The target was human Mucin-6 (MUC6).

Target sequence: GHCSLEGGSFVTTFDARPYRFHGTCTYILLQSPQLPEDGALMAVYDKSGVSHSETSLVAVVYLSRQDKIVISQDEVVTNNGEAKWLPYKTRNITVFRQTSTHLQMATSFGLELVVQLRPIFQAYVTVGPQFRGQTRGLCGNFNGDTTDDFTTSMGIAEGTASLFVDSWRAGNCPAALERETDPCS

Starting binder sequence: DTLRKLARLLYWLAVVLMWEAERAFEAGNFEEAFRLAEEAGELIEYAIKLAEEAIKEGDTDPETEELLKEAEKLAKEVERFIAKVAEEL

Structure prediction before any mutation:
């Protein structure tokens, strides 16, 4: 299964459903019982310049009880708050520079993350077949059916991306207040 | 610039850990809530130190002062949460 996060806040789910959203928050991309130690993959979005309605990916975060890995658009990689030289390894995870423009996080549990640093910060999530029907978050449920990929954190299938995305916020980010300060309404 | 950006990333991670700590507390998992909040507090203190260092090195970007203020506010919230959780342990 493949999920992509591309410029302009475009997402394509594991079931190939494309959508776009605008937000300045941390969002849950992927949760699954297949990820050890309560693992989750998250994406951080921030404003992308002159317009409050334009947002872009600024970091990807992998969280578990053992590892808290942040990969930023500035090529800074941290684990548990400490900056890391690449390549580095933990028990189940290796992070390395794939090319001059791409970093890779490879794991023993079927998750692979590739991050494009230039020209635009983008992320590509790949999961093995054991994840089929076992995922939730912005990357969808990986069940082969695009009609329910917009399932909220409460388990409700929505017809629009905005309600779905809003339900997957993780952190203290008052989306309504951020919209109230947007000069382009 | 580099110090401010790292501090912002650590701040974002601390916010997420506190969000998880609060849910663990609501579920009655007080040892987990305590552990997550302590970890968040360590990250926030590091973020504060990095933001302060950026200012000393000549970073005049107003985002850096805002980050420092946000991080100091969050640090106080984490301390209060840890005290609350400790009463349940």
């Amino acid at each position: 299964g493949h999920c992509s996060l591309e410029g302009g806040s475009f997402v394509t789910t594991f079931d190939a459903r494309p959508y776009r959203f605008h937000g300045t928050c941390t969002y849950i991309l992927l949760q699954s019982p297949q990820l050890p130690e309560d693992g989750a993959l998250m994406a951080v979005y921030d404003k992308s310049g002159v317009s409050h309605s334009e947002t872009s990916l600024v970091a990807v975060v992998y969280l578990s009880r053992q590892d808290k890995i942040v990969i930023s658009q500035d090529e800074v990689v941290t684990n548990n708050g400490e900056a890391k030289w690449l390549p580095y390894k933990t028990r189940n995870i290796t992070v390395f520079r794939q090319t001059s423009t791409h970093l890779q996080m490879a794991t023993s549990f079927g998750l692979e993350l590739v991050v494009q640093l230039r020209p635009i910060f983008q992320a590509y999530v790949t999961v093995g077949p054991q994840f089929r029907g076992q995922t939730r978050g912005l990357c969808g449920n990986f069940n082969g059916d695009t009609t329910d990929d917009f399932t909220t954190s409460m388990g409700i299938a929505e017809g629009t991306a905005s309600l779905f995305v809003d339900s997957w916020r993780a952190g203290n980010c008052p989306a309504a207040l951020e919209r109230e300060t947007d000069p382009c309404s | 610039d580099t110090l401010r950006k790292l501090a912002r990333l650590l701040y974002w991670l601390a916010v997420v850990l506190m969000w998880e700590a609060e849910r663990a507390f609501e579920a009655g998992n007080f040892e987990e809530a305590f552990r997550l909040a302590e970890e968040a507090g360590e990250l926030i203190e590091y973020a504060i130190k990095l933001a302060e260092e950026a200012i000393k090195e000549g970073d005049t970007d107003p985002e850096t002062e805002e980050l420092l203020k946000e991080a100091e506010k969050l640090a106080k919230e984490v301390e209060r949460f840890i005290a609350k959780v400790a009463e349940e342990l």

Every structure and every effect on binding described here came from computation, not experiment.

Round 1 made two changes in the binder's first helix, L to V at position 9 and R to Y at position 23, and predicted affinity rose sharply. L9 had rested against the target's V70 and S72, whereas V9 sat among V70, V76 and T78, all on target strands. The shorter, branched side chain may have fitted this largely nonpolar patch better. Neither residue at position 23 held a steady contact, but the round did not separate the two changes. Both went into the parent sequence, the best design so far.

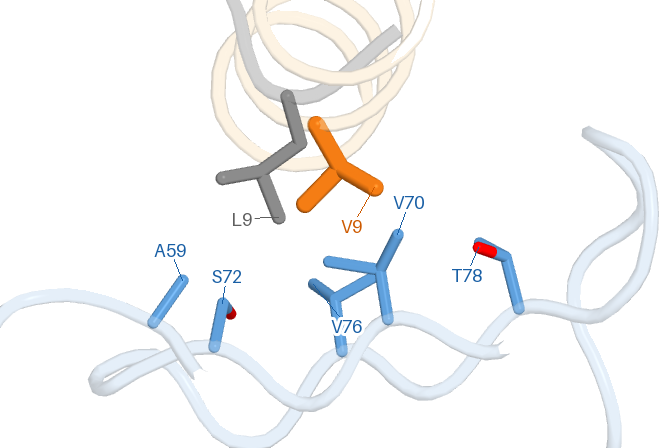
L to V at position 9, with the old side chain in gray, the new one in orange, and target residues A59, V70, S72, V76 and T78 in blue. Each close-up shows one of several predicted models, with close polar atoms joined by dashes; the description keeps to bonds found in a majority of the models.

In round 2, W to F at position 12, also in the first helix, was predicted to be tolerated. Either ring covered the target's V44, V58 and A59, suggesting that a smaller aromatic group was enough for this hydrophobic surface. The binder also gained a salt bridge from R8 to the target's D46 and a contact from L13 to V70, with no net benefit. The parent sequence kept W12.

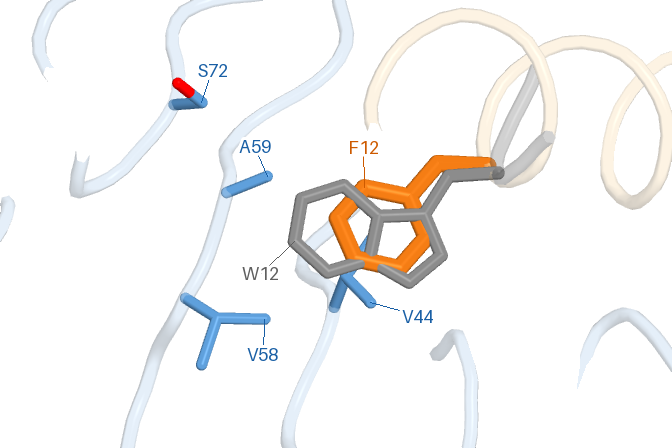
W to F at position 12, with target residues V44, V58, A59 and S72.

Round 3 combined V to M at position 16 with Y to R at position 23, and the design ranked far lower. Midway along the first helix, V16 had met the target's T26, M42 and L63. Methionine kept these and reached V61, while the binder's R8 paired with the target's D74. The longer side chain may have crowded a site suited to valine, although the loss could not be assigned to either change alone. Neither was kept.

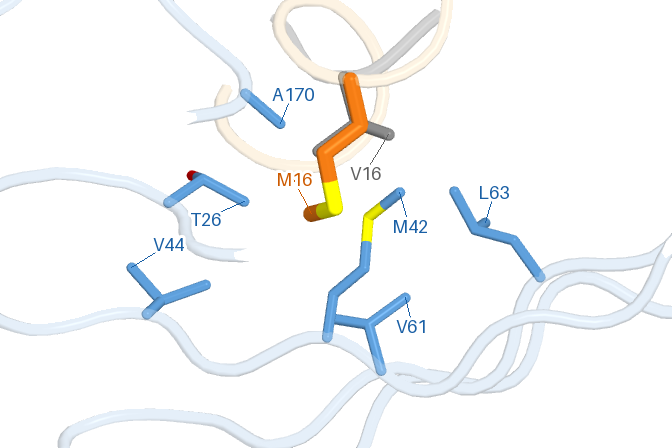
V to M at position 16, with target residues T26, M42, V44, V61, L63 and A170.

Round 4, L to F at position 13 with Y to R at position 23, was predicted to be very damaging. L13, in the first helix, had lain against the target's K68, and the ring extended from there to N80 and G81 in a target loop. R23 made no lasting contact. A bulky, rigid ring may have been awkward beside that polar loop, but its effect was not isolated. The parent sequence stayed as it was.

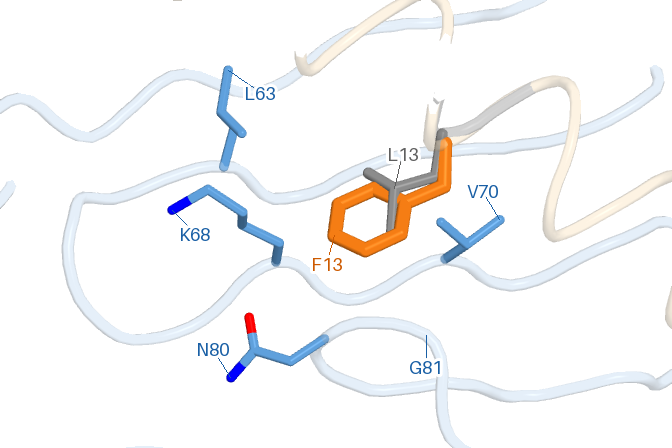
L to F at position 13, with target residues L63, K68, V70, N80 and G81.

Round 5 paired L to I at position 13 with Y to R at position 23, giving a design predicted to bind much worse. Isoleucine met the target's V70 in place of K68, and position 23 again had no steady partner. Since isoleucine matches leucine in size, side-chain shape could account for both results at position 13 better than bulk alone. Both variants also carried R23, however, which left that reading open. The changes were dropped.

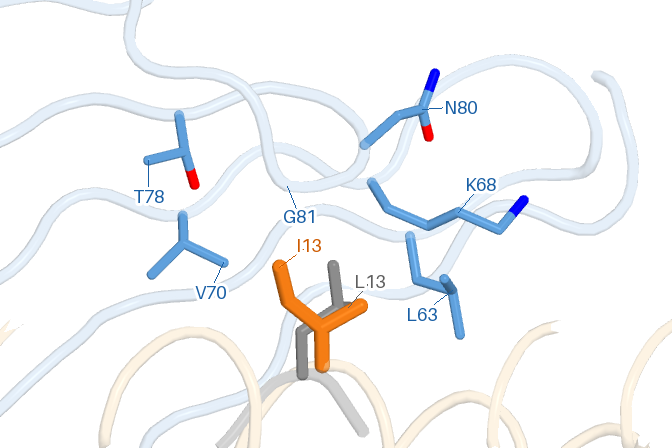
L to I at position 13, with target residues L63, K68, V70, T78, N80 and G81.

In round 6, Y to K at position 23 raised predicted affinity slightly. Neither side chain engaged the target consistently, so the contacts did not explain the gain. K23 joined V9 in the parent sequence.

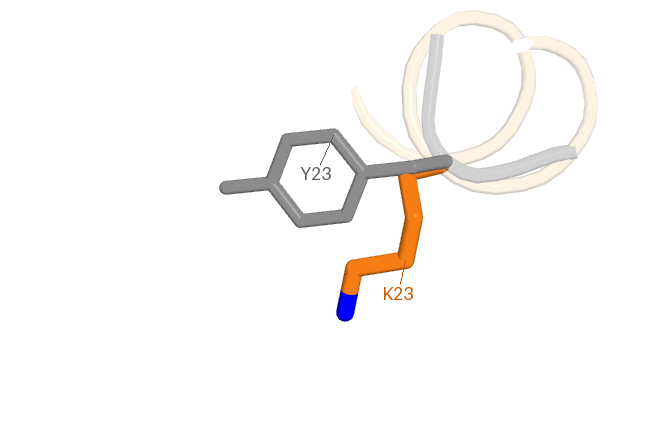
Y to K at position 23, with no target residue near enough to be drawn.

Round 7 changed L to T at position 10, in the first helix, and predicted affinity fell. Leucine had nestled against the target's G81, which threonine only grazed. Elsewhere, the binder's V16 lost the target's L63, while L13 and V15 picked up the target's N80 and G171, respectively. Glycine leaves its backbone accessible, and a long nonpolar side chain probably covered it better than a short polar one. Threonine is also less suited to helices. L10 was retained.

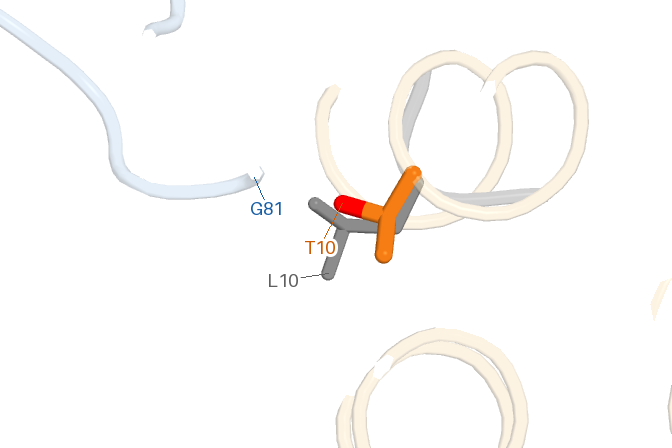
L to T at position 10, with target residue G81.

Round 8 introduced W to F at position 19 and K to R at position 23, and the ranking hardly moved. Late in the first helix, W19 had spanned the target's I28, A170 and G171. Phenylalanine held I28 and A170 but gave up G171, while R23 brushed I28 and Q31. The smaller ring seemed to preserve the useful packing, though compensation between the changes was possible. Neither was carried forward.

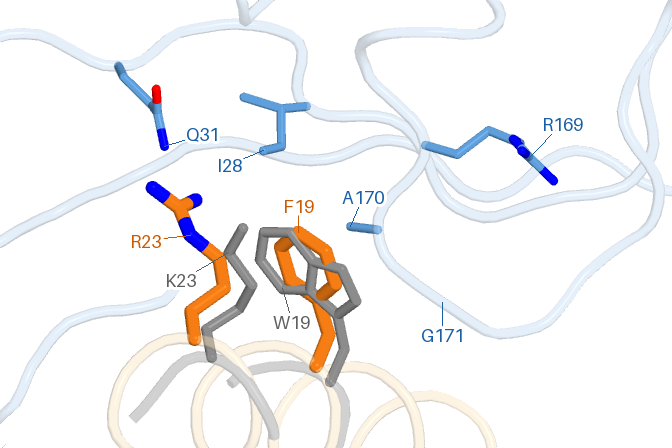
W to F at position 19 and K to R at position 23, with target residues I28, Q31, R169, A170 and G171.

In round 9, K to L at position 23 was predicted to be neutral. Leucine, like lysine, found no stable partner on the target, suggesting that positive charge was not needed here. The parent sequence kept K23.

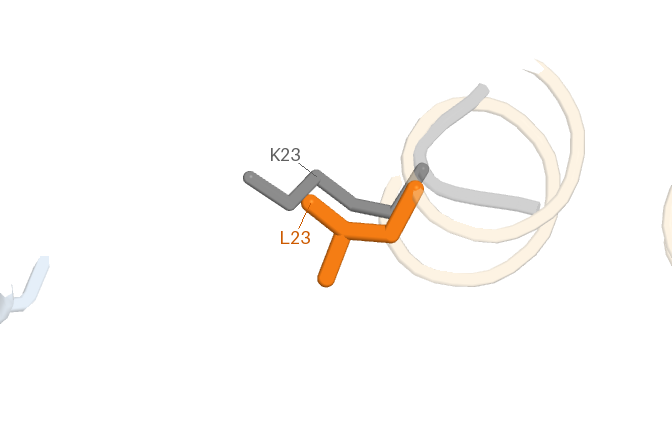
K to L at position 23, with no target residue within drawing range.

Round 10 brought T to L at position 2 together with K to R at position 23, and predicted binding stayed about level. At the start of the first helix, T2 had made no steady contact and L2 only skimmed the target's V76, probably too lightly to matter. Position 23 remained unengaged, and neither change was adopted. The apparent tolerance of arginine here and in round 8 pointed, indirectly, to positions 9, 13 and 16 as the likelier sources of the large earlier swings.

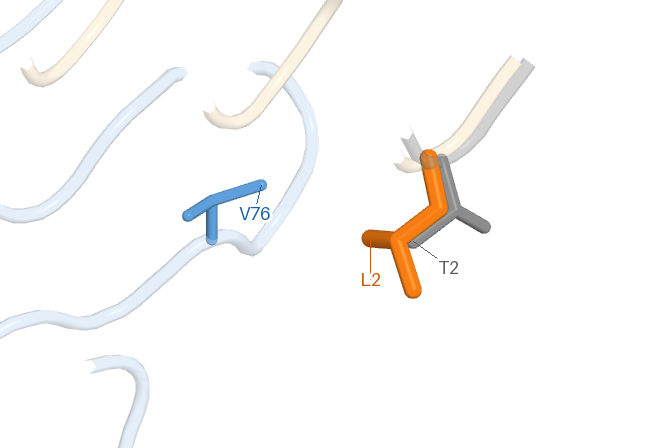
T to L at position 2, with target residue V76.

Round 11 changed K to R at position 23 and A to Y at position 24, a pair predicted to be slightly advantageous. Near the end of the first helix, tyrosine just reached D38 in a target loop, where alanine had made no steady contact. Position 23 still had no partner, and the binder's E20 lost its contact with the target's L63. The added reach may have helped, but the touch was faint and Y24 was not tested alone. The parent sequence now carried V9, R23 and Y24.

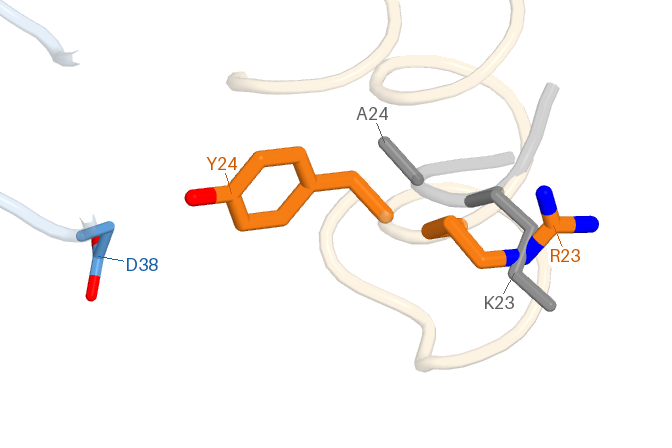
A to Y at position 24 and K to R at position 23, with target residue D38.

In round 12, T to R at position 2 and E to K at position 42, the latter in the second helix, were predicted to be tolerated. Neither position held on to the target before or after, so the added positive charge apparently had nothing to pair with. The binder's V15 and E20 gained contacts with the target's N172 and L63, while W19 lost I28 and M42. The parent sequence was unchanged.

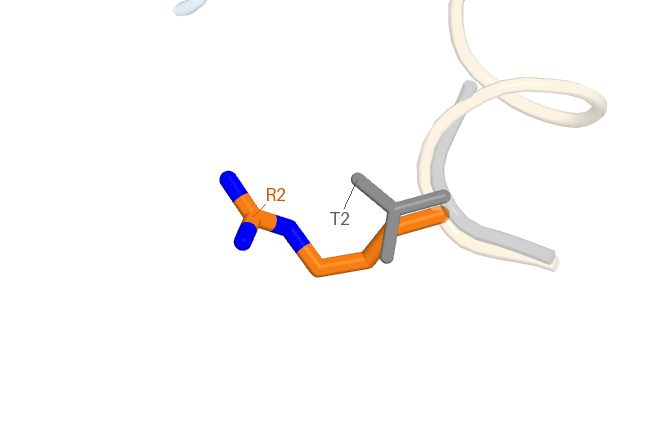
T to R at position 2, with no target residue close enough to appear.

Round 13, L to K at position 89, ranked about even with the parent sequence. This residue, in the binder's terminal loop, had no steady target contact in either form. Elsewhere, the target's R65 gained a hydrogen bond from the binder's Y24 and a salt bridge from E32, and E20 met the target's L63. Meanwhile, L13 and W19 lost the target's K68 and G171, respectively. These shifts brought no net predicted gain, and L89 stayed.

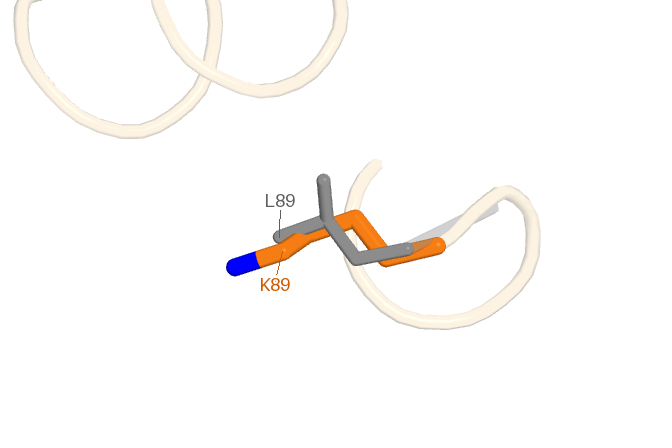
L to K at position 89, with no target residue near enough to be shown.

Round 14 changed Y to A at position 24 and L to W at position 50, and predicted affinity fell steeply. A24 gave up the light touch on the target's D38. In the second helix, where L50 had had no steady partner, W50 formed a hydrogen bond to the backbone of the target's G81. The binder shifted on the target, with V9 losing V76 and T78 and W12 losing V58. Its T2 and L6 settled against the target's D74 and T78, and its D1 came near the like-charged D74. The large indole may have displaced the binder, though the two changes were not separated. Both were discarded.

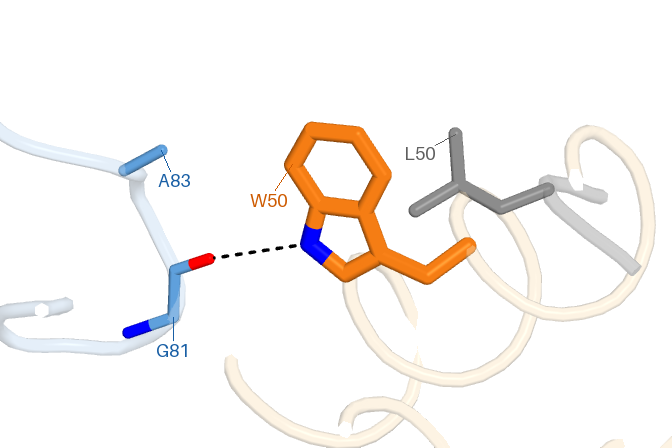
L to W at position 50, with target residues G81 and A83.

The best design overall came from round 11 and was predicted to bind far better than the starting binder. It differed only by L to V at position 9 and A to Y at position 24, since position 23 had returned to arginine.

Final binder sequence: DTLRKLARVLYWLAVVLMWEAERYFEAGNFEEAFRLAEEAGELIEYAIKLAEEAIKEGDTDPETEELLKEAEKLAKEVERFIAKVAEEL

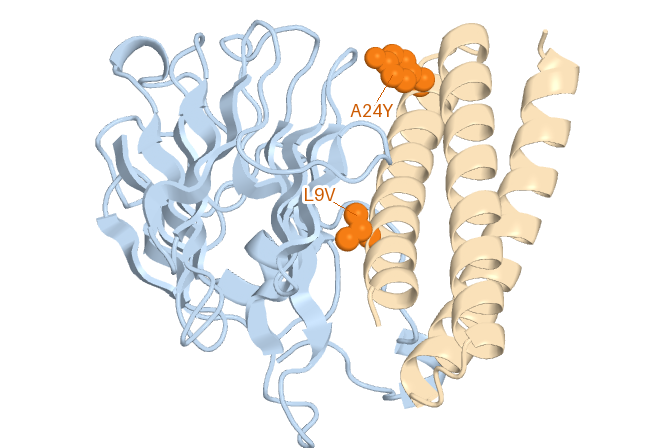
The whole final complex, with the target in pale blue, the binder in pale orange, and side chains that differ from the start as orange spheres.

The predictions favored a hydrophobic helix face laid across the target's strands and neighboring loops. Its aliphatic positions were a compact V9 against the target's V70, V76 and T78, a longer L10 over G81, L13 against K68 and V70, and a small V16 against M42 and L63. The preferences at positions 9, 13 and 16 were inferred from paired changes. Aromatic side chains at positions 12 and 19 covered the target patches around V44 and I28, with phenylalanine tolerated in place of tryptophan at either site. The binder's V15 met the target's G171, and L17 and E39 lay against K68, the latter through a salt bridge, though none of these three was varied. Tyrosine at position 24 was at most a small asset, and positions 2, 23, 42 and 89 appeared to offer little. The predictions disfavored threonine at position 10, along with designs carrying phenylalanine or isoleucine at 13, methionine at 16 or tryptophan at 50. Several of those made new contacts, so preserving the fit of the first helix appeared to matter more than reaching additional target residues.